Interviewer: Which surface of the target, an AfaD family invasin from Aeromonas, does this nanobody cover?

Target: MAQLESPRVQDGHLLGRGRVMCGADHARFRVWMAPEYLAPDQQSYILTLVESQQARLQIRLQGHGWQKALPSESGIVRSGSESSAVFDIVAHGEQQILPGIYRLRVSGTCL

Starting nanobody: EVQLVESGGGVVQPGGSLRLSCVASRIIEIIVTMAWYRQTPGNQRDWLATISIVGDATYADSVKGRFTVSRDNAKNTVYLQMNSLRPEDTALYYCRDYFGRYWGQGTLVTVSS

Designer: A largely hydrophobic patch formed by the target's N-terminal stretch, including P7 and L15, and its loop from I97 to L104. The binder's CDR1 runs along that loop through backbone hydrogen bonds. CDR2 covers target P7 and H13, while CDR3 meets target P99 and I101. Numbering is sequential along each chain, with no antibody scheme. All structures and binding changes here are computed predictions, not laboratory measurements.

Interviewer: What happens with I53->Y and Y98->P in the binder?

Designer: The predicted effect is strongly negative. Binder I53 lies against target P7 and L15, while binder Y98 has no steady contact. The mutant cannot be placed reliably. Tyrosine might crowd the site, or proline might distort CDR3. The start remains the baseline, meaning the best design so far.

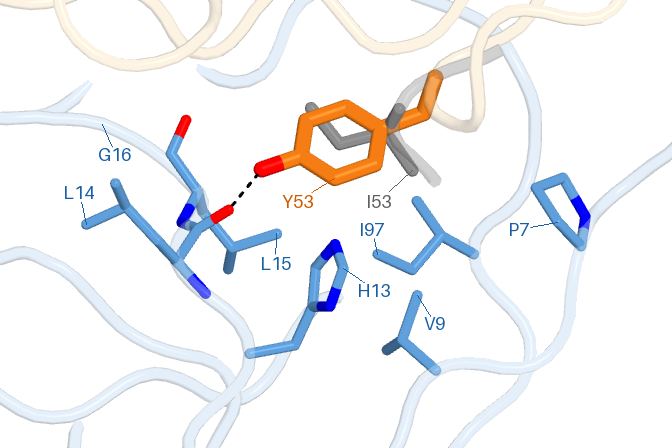
I53->Y near target P7, H13 and L15, with the old side chain gray, the new one orange and target residues blue. Each close-up shows one of several predicted models, with close polar atoms joined by dashes; the text goes by what most predictions agree on, which may be fewer bonds.

Interviewer: And V32->L with D97->F?

Designer: That pair has a large negative predicted effect. Binder V32 nestles among target P7, I97, P99 and Y102, and binder D97 touches target I101. No dependable pose emerges with the larger side chains, so space may be limited at either position.

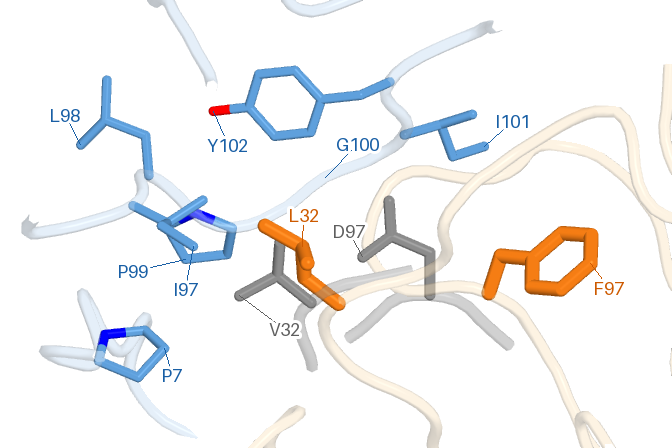
V32->L and D97->F beside target P7, I97, P99, I101 and Y102.

Interviewer: How about I28->Y and T58->N?

Designer: The predicted effect is positive, and both edits enter the baseline. Binder I28 rests on target I89 and L104. Tyrosine keeps the packing and backbone bond with target L104, reaches target G18 and F87, and hydrogen-bonds to the backbone of target R19. Binder position 58 goes from grazing target L4 to resting on target A2. Either gain could be responsible.

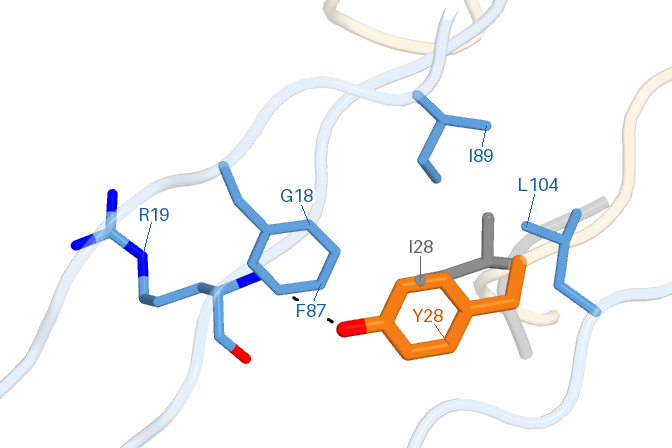
I28->Y among target G18, R19, F87, I89 and L104.

Interviewer: What do V32->T and D97->E do?

Designer: Their predicted effect is sharply negative, and the mutant has no trustworthy pose. Threonine is about the size of valine but brings a hydroxyl among target P7, I97 and Y102, which may be costly to bury. The longer acid beside target I101 could also contribute.

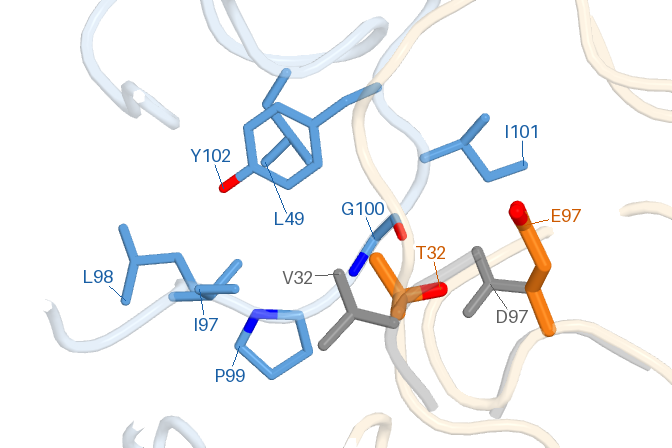
V32->T and D97->E overlaid on the baseline pose, near target I97, P99, I101 and Y102.

Interviewer: Suppose the edits are I31->V and F99->H.

Designer: Then the predicted effect is negative. Binder I31 leans on target I101, which the shorter valine only brushes. Binder F99 covers target L4 and P99, whereas histidine keeps only the proline. Both edits thin the hydrophobic contact, a plausible cause.

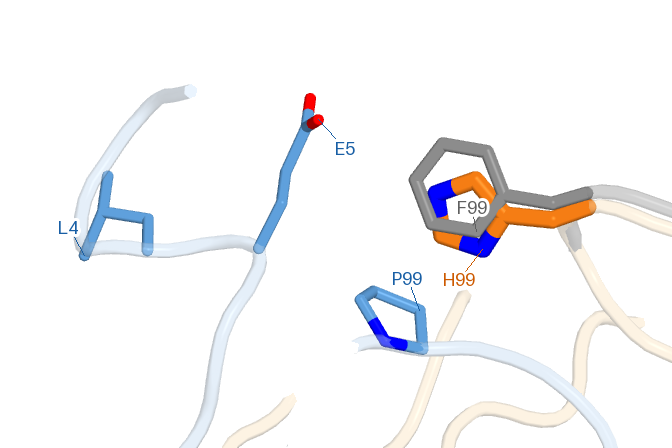
F99->H beside target L4, E5 and P99.

Interviewer: What about T33->I alone?

Designer: It has a positive predicted effect and joins the baseline. Threonine hardly reaches target P99, while isoleucine settles against both target L4 and P99. Replacing a hydroxyl with more hydrocarbon probably suits these two nonpolar neighbours.

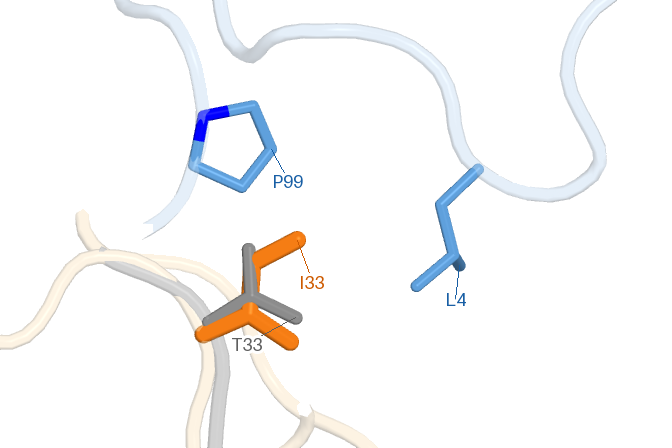
T33->I beside target L4 and P99.

Interviewer: In CDR2, how do S52->F and V54->D fare?

Designer: The predicted effect is heavily negative. Binder S52 sits against target P7, and binder V54 against target P7, V9 and H13. The mutant has no reliable placement. A ring may not fit where serine does, or a charge may be unwelcome on this mostly nonpolar surface.

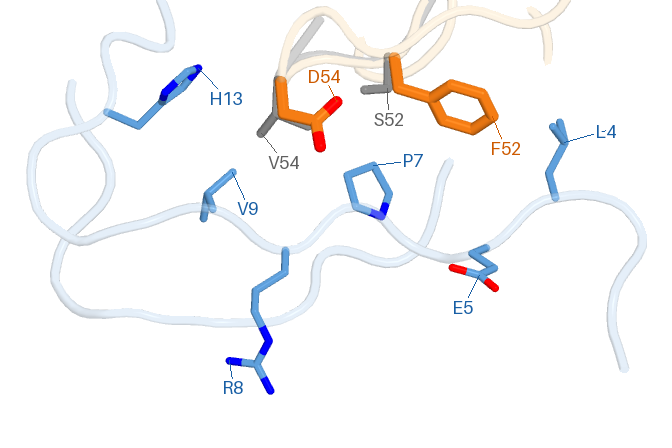
S52->F and V54->D overlaid on the baseline pose, near target P7, V9 and H13.

Interviewer: And Y28->T together with I33->F?

Designer: Positive in predicted effect, so this mutant becomes the baseline. Binder F33 keeps target L4 and P99 and adds target P7. Binder T28 gives up the tyrosine's broad packing but retains the backbone bond to target L104. Meanwhile binder I27 settles onto target I89 and L104, binder I30 regains target L57, and binder E29 loses its salt bridge to target R103. The new ring or the rearranged CDR1 could explain the gain.

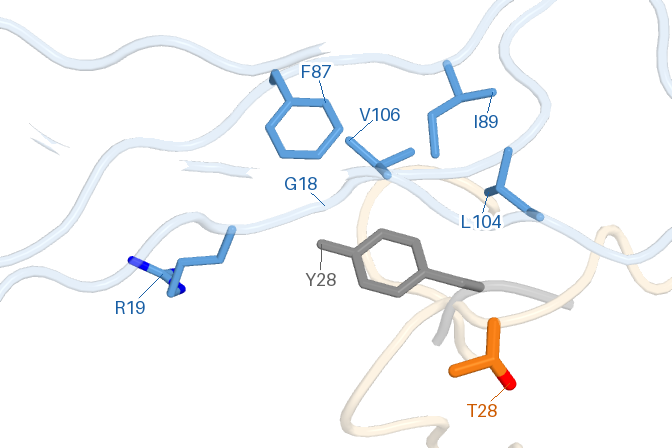
Y28->T near target G18, R19, F87, I89, L104 and V106.

Interviewer: What follows from E29->Q and F33->L?

Designer: A strongly negative predicted effect. Leucine holds only target P99, losing the ring's contacts with target L4 and P7. Glutamine merely skims target I101, where glutamate rests against it. The reduced coverage at binder position 33 is a likely factor, though the pair does not isolate it.

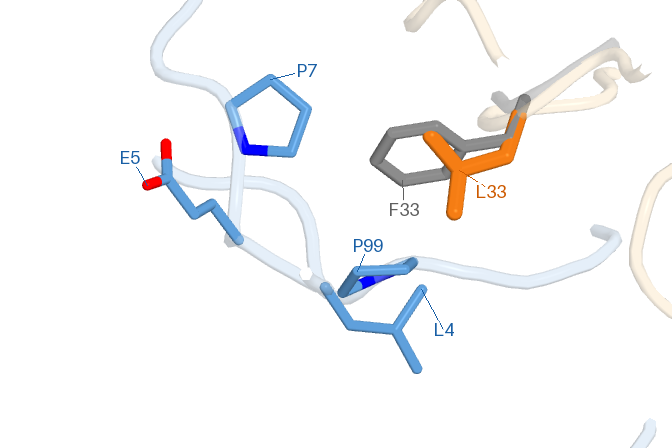
F33->L near target L4, P7 and P99.

Interviewer: How does T28->A with D97->F compare?

Designer: Its predicted effect is very negative. Alanine keeps the backbone bond to target L104, and phenylalanine touches target I101 as aspartate does. Binder F99 loses target I101 and binder N73 stops packing against target L14, but other contacts appear, including the salt bridge to target R103. The contacts do not clearly explain so large a drop.

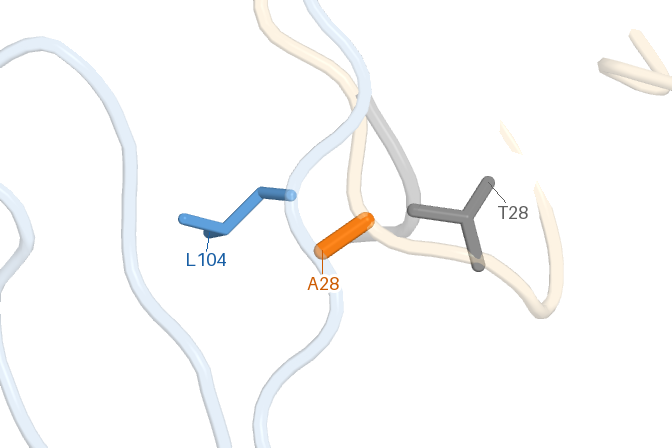
T28->A beside target L104.

Interviewer: What if the charge is reversed, with E29->R?

Designer: The predicted effect is steeply negative. Glutamate lies on target I101, but arginine finds no steady partner, and binder N58, N73 and F99 each lose packing too. Its bulk, or repulsion from nearby target R103, may unsettle the interface.

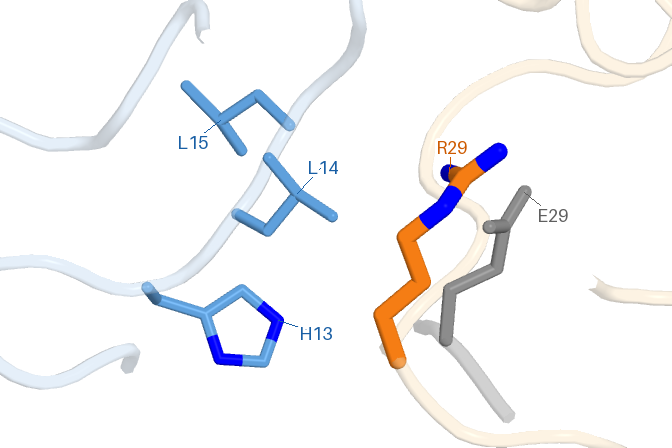
E29->R with the baseline overlaid on the mutant's pose, showing target H13, L14 and L15.

Interviewer: And E29->M with Y98->W?

Designer: Here too the predicted effect is strongly negative. In the baseline, binder E29 meets target I101, and binder Y98 now rests on target M1 and L4. The mutant's placement is too uncertain to read contacts from. Tryptophan may be too bulky there, but methionine cannot be cleared of blame.

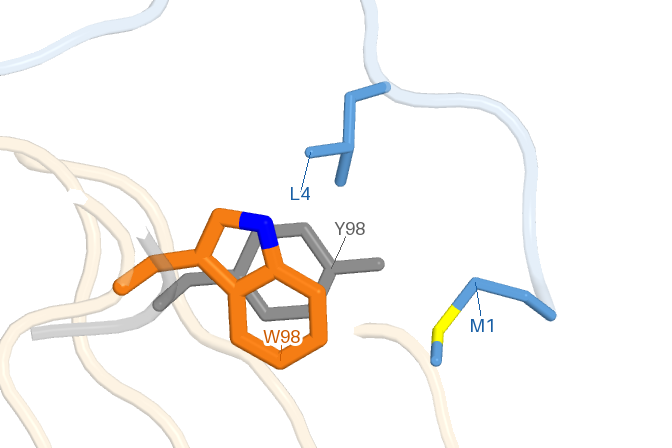
Y98->W overlaid on the baseline pose, beside target M1 and L4.

Interviewer: What does I30->W do?

Designer: It has a large negative predicted effect. Binder I30 tucks against target L15 and L57 while its backbone bonds to target Y102. Tryptophan instead lies on target R17, G18 and R19, with the binder in a different pose. Presumably the isoleucine's niche cannot hold the double ring.

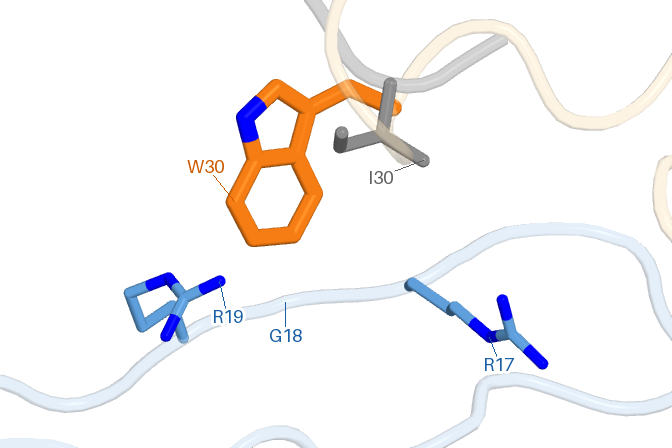
I30->W with the baseline overlaid on the mutant's pose, near target R17, G18 and R19.

Interviewer: Take T28->I with G100->V.

Designer: The predicted effect is far into the negative. The backbone bond to target L104 persists, and binder position 100 only grazes target I101 either way. Binder I27 loses target I89 and L104, and binder N58 loses target A2, although binder V32 gains contacts. Those losses may matter, as may removing glycine's flexibility from CDR3.

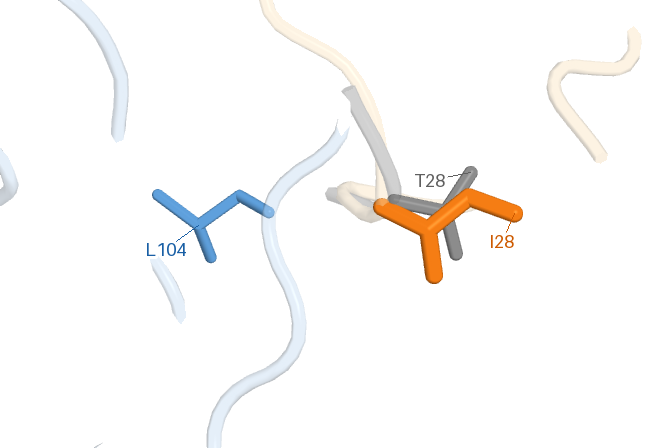
T28->I beside target L104.

Interviewer: What about V54->A?

Designer: The predicted effect is about neutral, and the baseline keeps valine. Valine presses on target P7 and H13, which alanine scarcely reaches, and binder N58 loses target A2. These contacts therefore seem to contribute little.

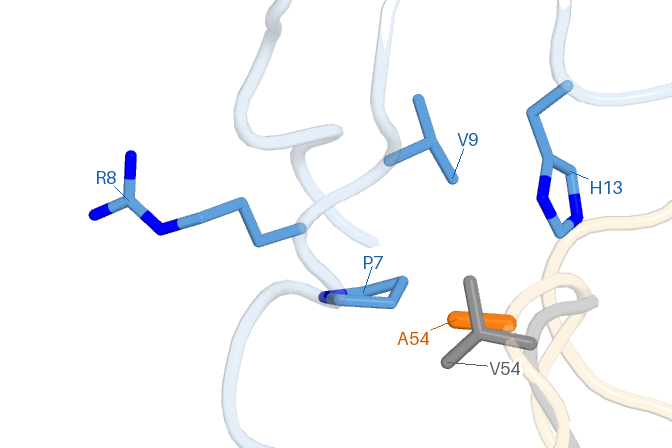
V54->A near target P7, R8, V9 and H13.

Interviewer: How do T28->P and F33->D turn out?

Designer: Their predicted effect is severely negative, with no credible pose. Proline lacks an amide hydrogen and restricts the backbone, which could disrupt pairing with target L104. Aspartate puts a charge where the ring covers target L4, P7 and P99. Either might be enough.

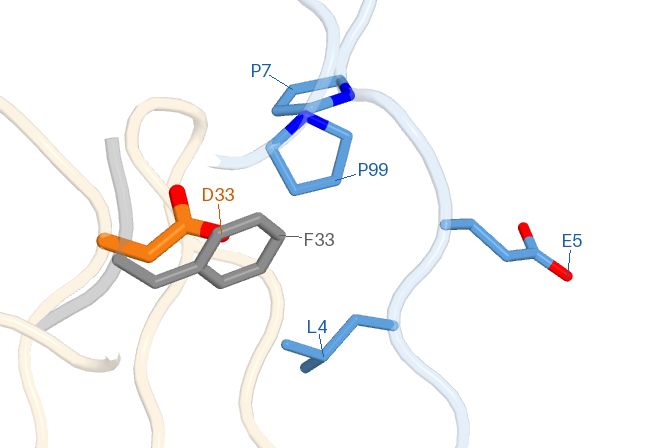
F33->D overlaid on the baseline pose, near target L4, P7 and P99.

Interviewer: In CDR3, what comes of D97->R and F99->P?

Designer: A large negative predicted effect. Binder D97 touches target I101, and binder F99 spans target L4 and P99 through I101. Neither replacement holds a steady contact, the pose shifts, and binder I53 comes off target P7. The lost ring, the reversed charge or a bent loop could each play a part.

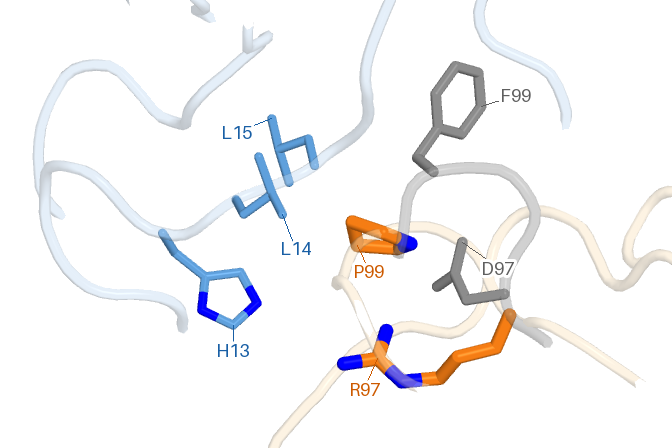
D97->R and F99->P with the baseline overlaid on the mutant's pose, showing target H13, L14 and L15.

Interviewer: And T28->F with N58->T?

Designer: The predicted effect is strongly negative. Phenylalanine keeps the backbone bond and adds packing against target L104 and V106, and the salt bridge to target R103 returns. However, binder I27 loses target I89 and L104, and binder position 58 lets go of target A2. The ring may displace its neighbour, but tyrosine is accepted here in an earlier baseline, so size alone is no explanation.

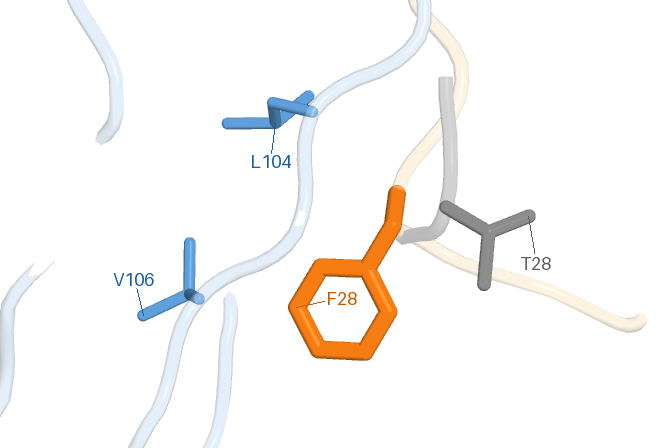
T28->F beside target L104 and V106.

Interviewer: What does E29->T change?

Designer: Its predicted effect is essentially neutral, so glutamate stays. Threonine preserves the contact with target I101 and adds target Y102. That suggests binder position 29 can do without a negative charge as long as it still lies against this loop.

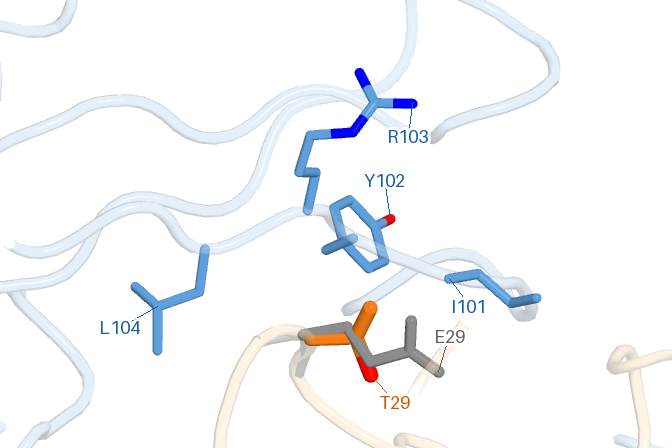
E29->T near target I101, Y102, R103 and L104.

Interviewer: Which design comes out best overall?

Designer: The one carrying I28->T, T33->F and T58->N relative to the start. Its predicted binding is far better, and its interface is modelled with confidence.

Final nanobody: EVQLVESGGGVVQPGGSLRLSCVASRITEIIVFMAWYRQTPGNQRDWLATISIVGDANYADSVKGRFTVSRDNAKNTVYLQMNSLRPEDTALYYCRDYFGRYWGQGTLVTVSS

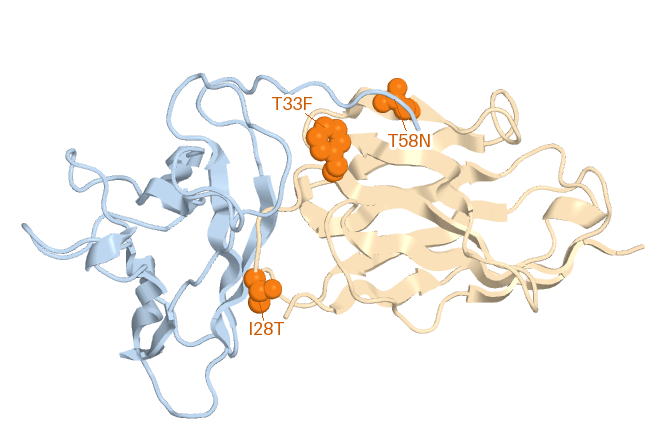
The whole final complex, with the target pale blue, the binder pale orange and the changed binder side chains T28, F33 and N58 as orange spheres.

Interviewer: So what does this target want from a binder?

Designer: The predictions favor a CDR1 whose backbone pairs with target Y102 and L104, flanked by well-fitted hydrophobic side chains. That means isoleucine at binder positions 27 and 30, valine at 32, and phenylalanine at 33 to span target L4, P7 and P99. Binder I53 and the CDR3 rings Y98 and F99 extend that cover. Threonine at binder position 28 and aspartate at 97 are the safest choices, though neither is ever edited alone. Binder position 54 tolerates alanine and 29 tolerates threonine, and the salt bridge to target R103 appears dispensable.

In the binder, the predictions disfavor tryptophan at 30 and arginine at 29. Less certainly, because the evidence comes from paired edits, they also argue against polar side chains at 32 and 33, added bulk at 32, 52 and 53, and proline in the contacting loops.